The starting design was a 73-residue minibinder that sat against its target, a DUF6233 domain-containing protein from Actinacidiphila glaucinigra, using one strand and one helix. All structures and outcomes described here are a structural model's predictions, plausible but never checked by experiment.

Target sequence: MSSADDSDGVGPWVTVRLPDGQDLRAMVLQRRLEHDGSWWYEVVITLLERDDVHGVMKAVPAPVSFWAPSVACTPVEGEDYSLVPTTRAGHAARWLVERRVQVPGQEGPLLLVHRGNCGSVRGGREEADPQRAWQVLQRPDAAQCAVCRPERALIAALQSPRSP

Starting binder: MIRYENKTARDEYGNRLEVTIARDTDTGELSIRSLSIPPNKSPESAWLGAAEAIRVARKGARAFMRRYRIRLN

Here is the predicted structure of the unmutated complex.
Amino acid sequence: MSSADDSDGVGPWVTVRLPDGQDLRAMVLQRRLEHDGSWWYEVVITLLERDDVHGVMKAVPAPVSFWAPSVACTPVEGEDYSLVPTTRAGHAARWLVERRVQVPGQEGPLLLVHRGNCGSVRGGREEADPQRAWQVLQRPDAAQCAVCRPERALIAALQSPRSP
Amino acid sequence: MIRYENKTARDEYGNRLEVTIARDTDTGELSIRSLSIPPNKSPESAWLGAAEAIRVARKGARAFMRRYRIRLN
Repeated sequence: MSSADDSDGVGPWVTVRLPDGQDLRAMVLQRRLEHDGSWWYEVVITLLERDDVHGVMKAVPAPVSFWAPSVACTPVEGEDYSLVPTTRAGHAARWLVERRVQVPGQEGPLLLVHRGNCGSVRGGREEADPQRAWQVLQRPDAAQCAVCRPERALIAALQSPRSP
Repeated sequence: MIRYENKTARDEYGNRLEVTIARDTDTGELSIRSLSIPPNKSPESAWLGAAEAIRVARKGARAFMRRYRIRLN
């Protein structure tokens, strides 16, 4: 029952201790090595919202994404972290692939492609080179970010070594 | 019916808080459908801001909107 919620089939999971002492179970979307050598995990938790289904309080998943230092994250038994996407500070990421957090009733693409400096990323992100970003954008479940609109610049990057 | 509104706010650390509020237009009930605290200049600032935003969000959508001065259209 509880292990069959929509989060169990994705993962991997960690327990995150917030600075105020809250412990939350979160899905790891990516990890990033910062310039100072510290590791940071982008994670998503699911908040429980009130719902009046059948007159009983029912959990309605509301995804919340944020970055946590690895020292605040405790592994969950049985989880495999070897496939977590990894990025490193100091690599000039020109492109990002966002994996949007899906909730019931939310529509739209599962993946968004952004420029590397886009401030509109809400879900998990992976830094990508132009070939990978383009391959992702060709997927039927992907679209370009409407704010940073990377498609034209991405096409130019694939056709020639143009840099601003 | 349920209407969704995307809102943006700033916290005391300068982080951008991106929130989607669901409003039941028949009852006036509000809920948080999603919240994101994207990377900022410093991961520590984002980390501290996330802890506070999550704590407030757990109190409910109205508490969250009051704390961050968010209004619906």

The binder's third strand paired with a target strand, with Leu35 and Ile37 making backbone hydrogen bonds along the target's Pro63 to Ser65 stretch. On the binder's first helix, Trp47 nestled among target residues including Leu18, Pro19, Trp40 and Phe66, while Ala51, Ile54 and Arg58 continued the contact face. Each variant was built on and compared with the best design so far, called the working design.

## Variant 1: Glu18→Met and Pro39→Glu

Predicted binding after Glu18→Met and Pro39→Glu was on par with that of the starting design. Binder position 18, on the second strand, had no stable contact either way. In the binder's loop, Pro39 had rested against the target's Trp67, whereas Glu39 formed a salt bridge with the target's Arg32 but also sat near its Glu34. Attraction and repulsion may have cancelled, and neither swap was kept.

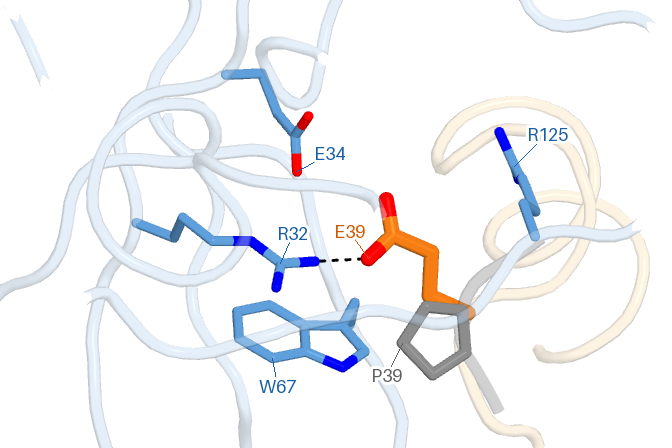
Pro39→Glu, with the old side chain in gray, the new one in orange, and target residues including Arg32, Glu34 and Trp67 in blue. Throughout, dashed lines are the polar contacts of just the one model drawn; the text counts only contacts that most of the models share.

## Variant 2: Arg58→Phe

With Arg58→Phe, modelled binding to the target got better. On the helix, arginine had hydrogen-bonded to the target's Gln22 and leaned on its Leu47. Phenylalanine gave up the hydrogen bond and lay against the target's Leu24, Ile45 and Leu47, a greasy patch that probably suited a large nonpolar ring better than a charged group. This became the working design.

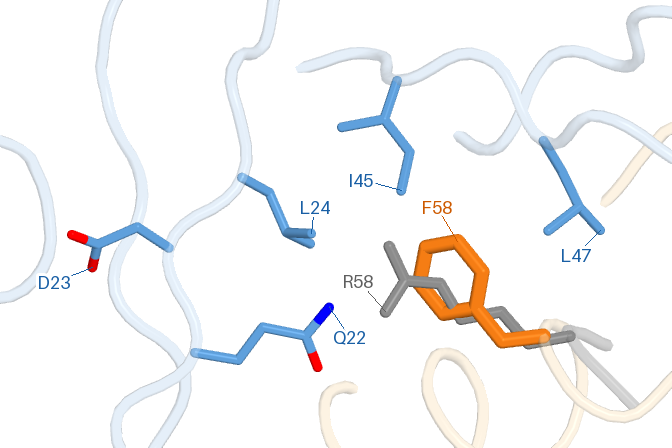
Arg58→Phe beside the target's Gln22, Leu24, Ile45 and Leu47.

## Variant 3: Leu30→Ile and Glu44→Val

For Leu30→Ile and Glu44→Val, the computed outcome was flat for binding. Either side chain at binder position 30, on the third strand, only grazed the target's Glu49, and helix position 44 held no lasting contact before or after. Neither swap was carried forward.

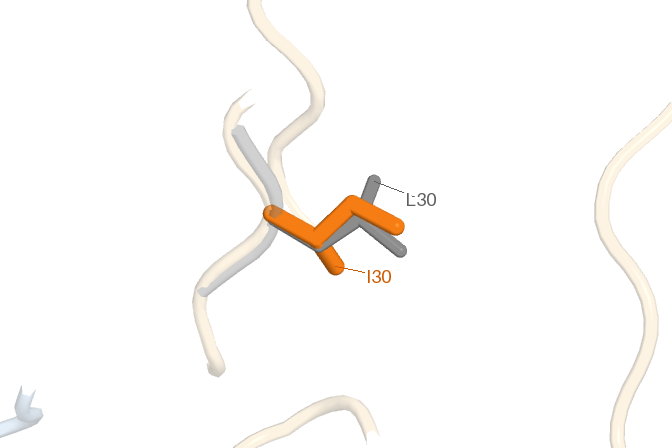
Leu30→Ile, with the old binder overlaid on the new pose and no target residue near enough to draw.

## Variant 4: Asn6→Asp

After Asn6→Asp, expected binding matched that of the working design. The swap added a negative charge to the binder's first strand, where neither residue engaged the target, and it was dropped.

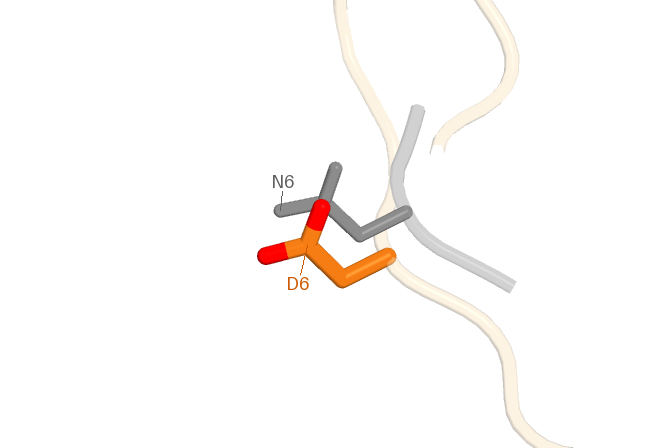
Asn6→Asp, with no target residue close enough to show.

## Variant 5: Leu30→Lys and Leu35→Phe

When it came to Leu30→Lys and Leu35→Phe, predicted binding got far worse. Lys30 lost the faint touch on the target's Glu49. Phe35 still met the target's Val64 and Ser65 but lacked leucine's backbone hydrogen bond to Pro63. Next door, the binder's Ser36 lost its hydrogen bond to Ser65 and its Ile37 came off the target's Phe66, although its Ile54 gained contact with the target's Leu18.

The bulky ring may have pried at the paired strands, but the two swaps were not tested separately. Both were discarded.

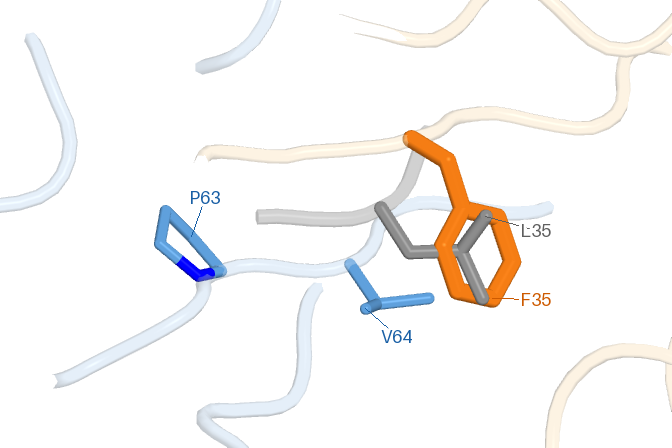
Leu35→Phe next to the target's Pro63 and Val64.

## Variant 6: Ile37→Gln and Phe58→Leu

Against the working design, Ile37→Gln with Phe58→Leu came out strongly negative for computed binding. Ile37 had bonded to the backbone of the target's Ser65 and pressed against Phe66, and polar Gln37 did neither. The smaller Leu58 reached the target's Leu47 but no longer Leu24 or Ile45. The binder's Ser34 and Ser36 also let go of the target's Pro63 and Ser65, respectively. Strand and helix both lost contacts, so either swap could have been responsible, and neither was kept.

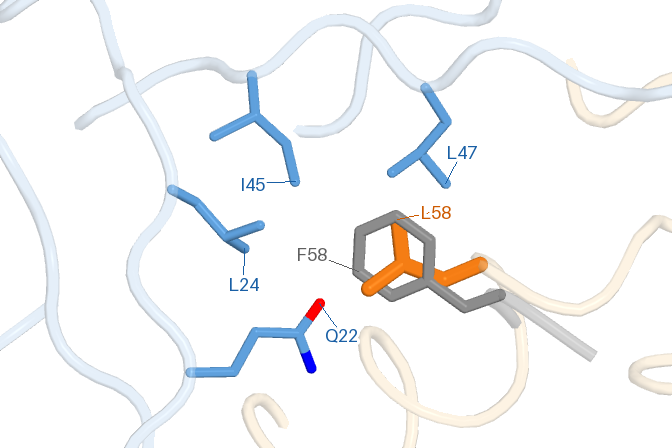
Phe58→Leu with the target's Gln22, Leu24, Ile45 and Leu47.

## Variant 7: Arg33→Glu and Ser36→Arg

Modelled binding after Arg33→Glu and Ser36→Arg was about level with the working design's. On the binder's third strand, position 33 skimmed the target's Ala62 and Pro63 whichever charge it carried. Arg36 traded serine's hydrogen bond to the target's Ser65 for a glancing contact, suggesting that this bond was dispensable. The working design stayed as it was.

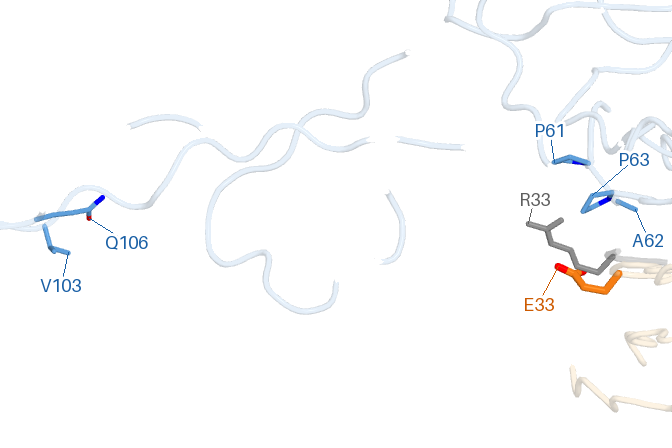
Arg33→Glu near target residues including Pro61, Ala62 and Pro63.

## Variant 8: Ala46→Ser

With Ala46→Ser, predicted binding stayed where it was. This position on the binder's helix made no consistent contact with the target, with or without serine's hydroxyl, and alanine was retained.

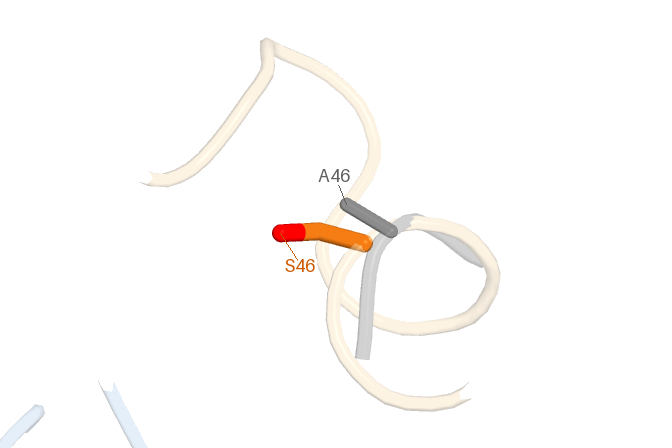
Ala46→Ser, with no target residue in drawing range.

## Variant 9: Glu44→Arg

The computed effect of Glu44→Arg on binding was neutral. Glutamate had no stable partner from this spot on the helix, and arginine merely brushed the target's Trp40, apparently too lightly to matter. The swap was not adopted.

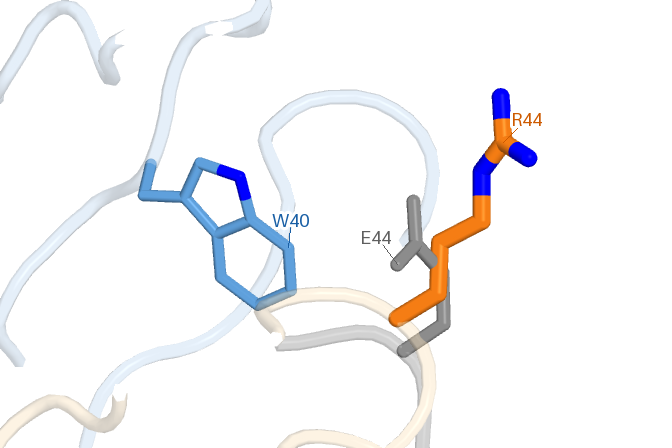
Glu44→Arg beside the target's Trp40.

## Variant 10: Ile32→Met and Arg55→Gln

After Ile32→Met and Arg55→Gln, the binder was expected to hold about as well as the working design. On the strand, Ile32's contact with the target's Leu47 gave way to a backbone hydrogen bond from Met32 to Glu49. On the helix, Gln55 hydrogen-bonded to the target's Asp20, which arginine had hardly reached. New hydrogen bonds often gain little because they replace bonds to water, which may have applied here. Neither swap was kept.

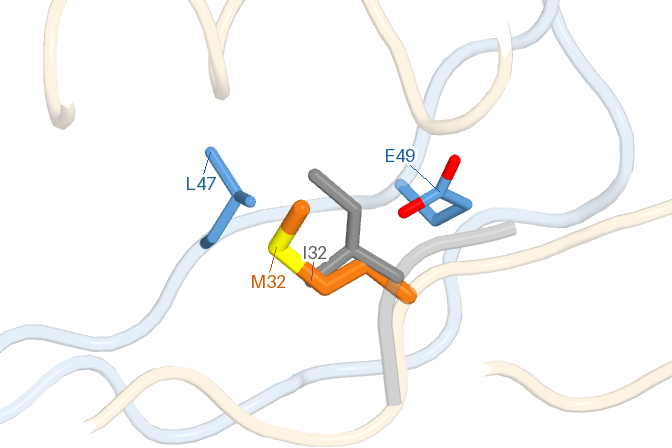
Ile32→Met with the target's Leu47 and Glu49.

## Variant 11: Glu18→Ser and Leu35→His

With Glu18→Ser and Leu35→His, modelled binding got much worse. The variant could not be placed reliably on the target, so its contacts were unknown. The binder's Glu18 had made no lasting contact, while its Leu35 had sat in the strand pairing against the target's Val64. That made the more polar histidine the likelier cause, though this was unproven. Both swaps were dropped.

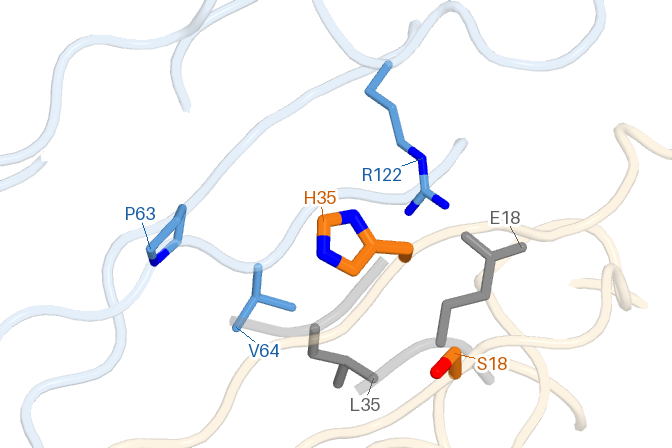
Leu35→His and Glu18→Ser overlaid on the earlier design's pose, with the target's Pro63, Val64 and Arg122.

## Variant 12: Glu44→Arg and Leu48→Arg

Set against the working design, Glu44→Arg with Leu48→Arg was flat for predicted binding. Neither arginine on the helix found a steady partner, and Leu48's contact with the target's Pro19 disappeared, seemingly at little cost. The working design was unchanged.

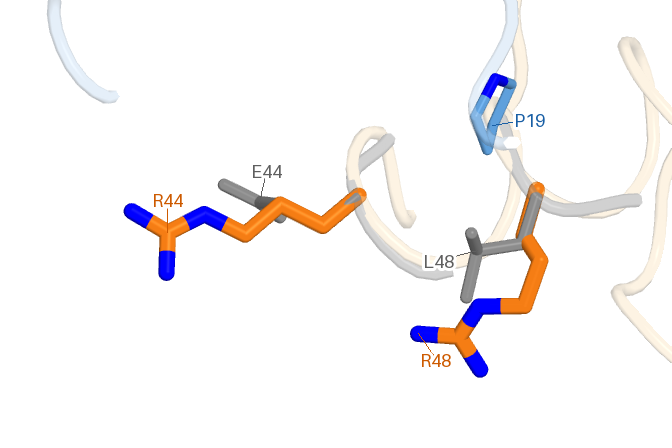
Leu48→Arg and Glu44→Arg with the target's Pro19.

## Variant 13: Asp24→Glu and Leu48→Ile

Computed binding after Asp24→Glu and Leu48→Ile was comparable to the working design's. Binder position 24, on the second strand, stayed out of the interface. Ile48 lost leucine's contact with the target's Pro19, another sign that it contributed little. Neither swap went forward.

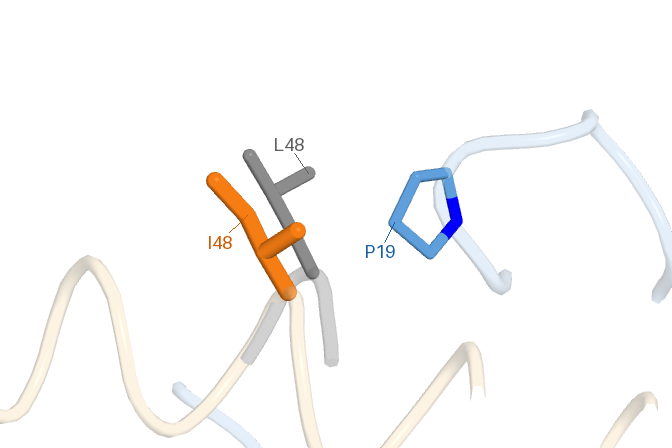
Leu48→Ile near the target's Pro19.

## Variant 14: Ala51→Glu and Phe58→Val

As for Ala51→Glu and Phe58→Val, predicted binding fell sharply. No trustworthy pose emerged, leaving only the old contacts as clues. Glutamate put bulk and charge where the binder's small Ala51 had met the target's Pro19, and valine was probably too short to span the target's Leu24, Ile45 and Leu47. Either or both could have unseated the helix, and both were discarded.

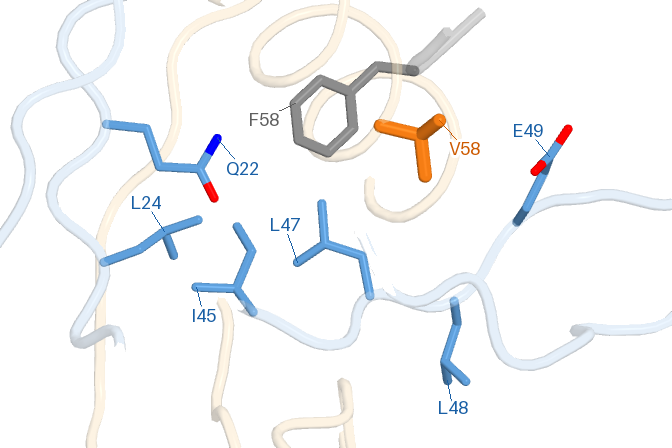
Phe58→Val with target residues including Leu24, Ile45 and Leu47.

## Variant 15: Ser31→Trp and Pro38→Val

For Ser31→Trp and Pro38→Val, the computed outcome was positive for binding. Trp31 lay against the target's Glu49, as serine had, while Val38 lost proline's slight touch on the target's Trp67. On the binder's helix, Pro43 and Ile54 gained contact with the target's Glu34 and Leu18, respectively, and Trp47 lost contact with its Val16.

These shifts did not clearly explain the gain. Tryptophan offers more surface and valine generally suits a strand better than proline, so either may have helped the third strand. This became the working design.

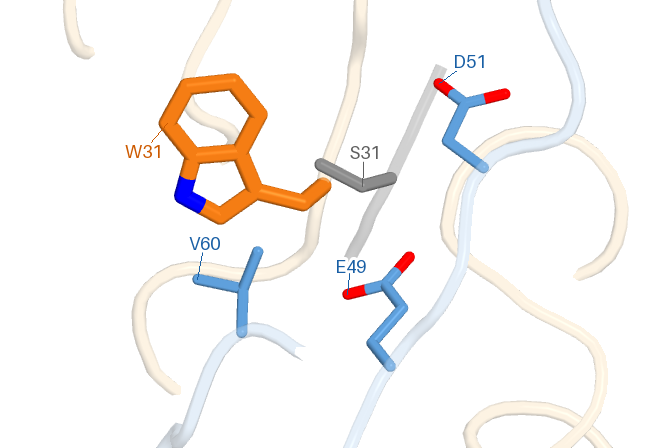
Ser31→Trp beside the target's Glu49, Asp51 and Val60.

## Variant 16: Glu29→Gln and Trp31→Phe

Predicted binding after Glu29→Gln and Trp31→Phe was on par with that of the new working design. Strand position 29 only grazed the target's Asp51, charged or not. Phe31 kept the contact with the target's Glu49 and added Val60, suggesting that a smaller ring could also serve. Neither swap was kept.

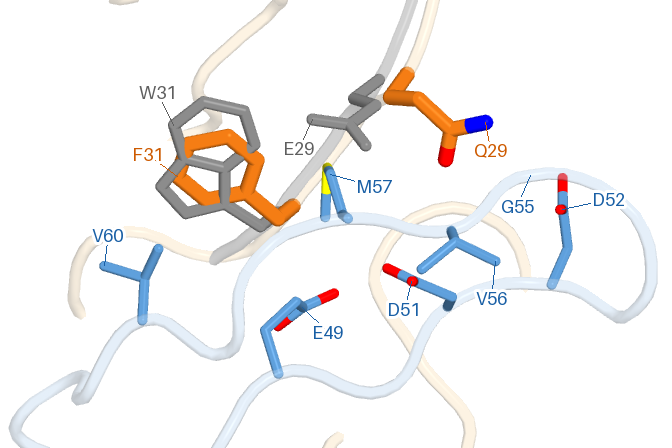
Glu29→Gln and Trp31→Phe with target residues including Glu49, Asp51 and Val60.

## The final design and what the target wants

The best design was variant 15, carrying Ser31→Trp, Pro38→Val and Arg58→Phe. Its predicted binding was far better than the starting design's, and its interface was modelled with confidence.

Final binder: MIRYENKTARDEYGNRLEVTIARDTDTGELWIRSLSIVPNKSPESAWLGAAEAIRVAFKGARAFMRRYRIRLN

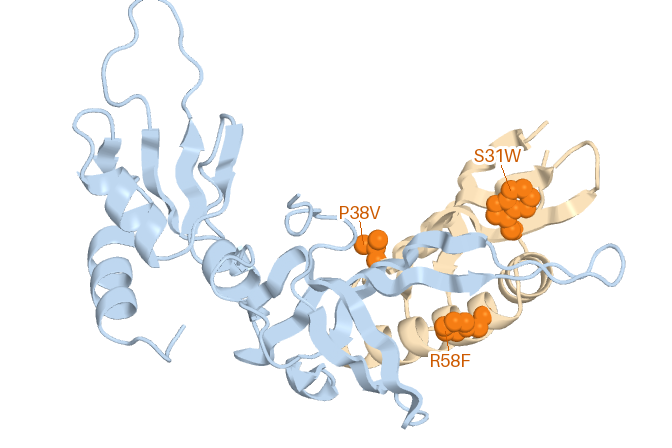
The whole final complex, with the target in pale blue, the binder in pale orange and the side chains that differ from the start as orange spheres.

The predictions favored a binder strand paired with the target's backbone at Pro63 and Ser65, with aliphatic Leu35 and Ile37 covering the target's Val64 and Phe66. They also favored Trp31 and Val38 as a pair, with phenylalanine an apparent alternative at 31. On the helix, the clearest preference was a large nonpolar ring at position 58, facing the target's Leu24 and Leu47. The binder's Trp47 and Ile54 supplied further hydrophobic contact, though neither was varied.

The changes to avoid, in these predictions, were a ring at binder position 35, a polar residue at 37, a larger charged one at 51 and a smaller one at 58, although each was seen only alongside another swap. Changes at peripheral binder positions such as 33, 44, 46 and 48 made little difference to modelled binding.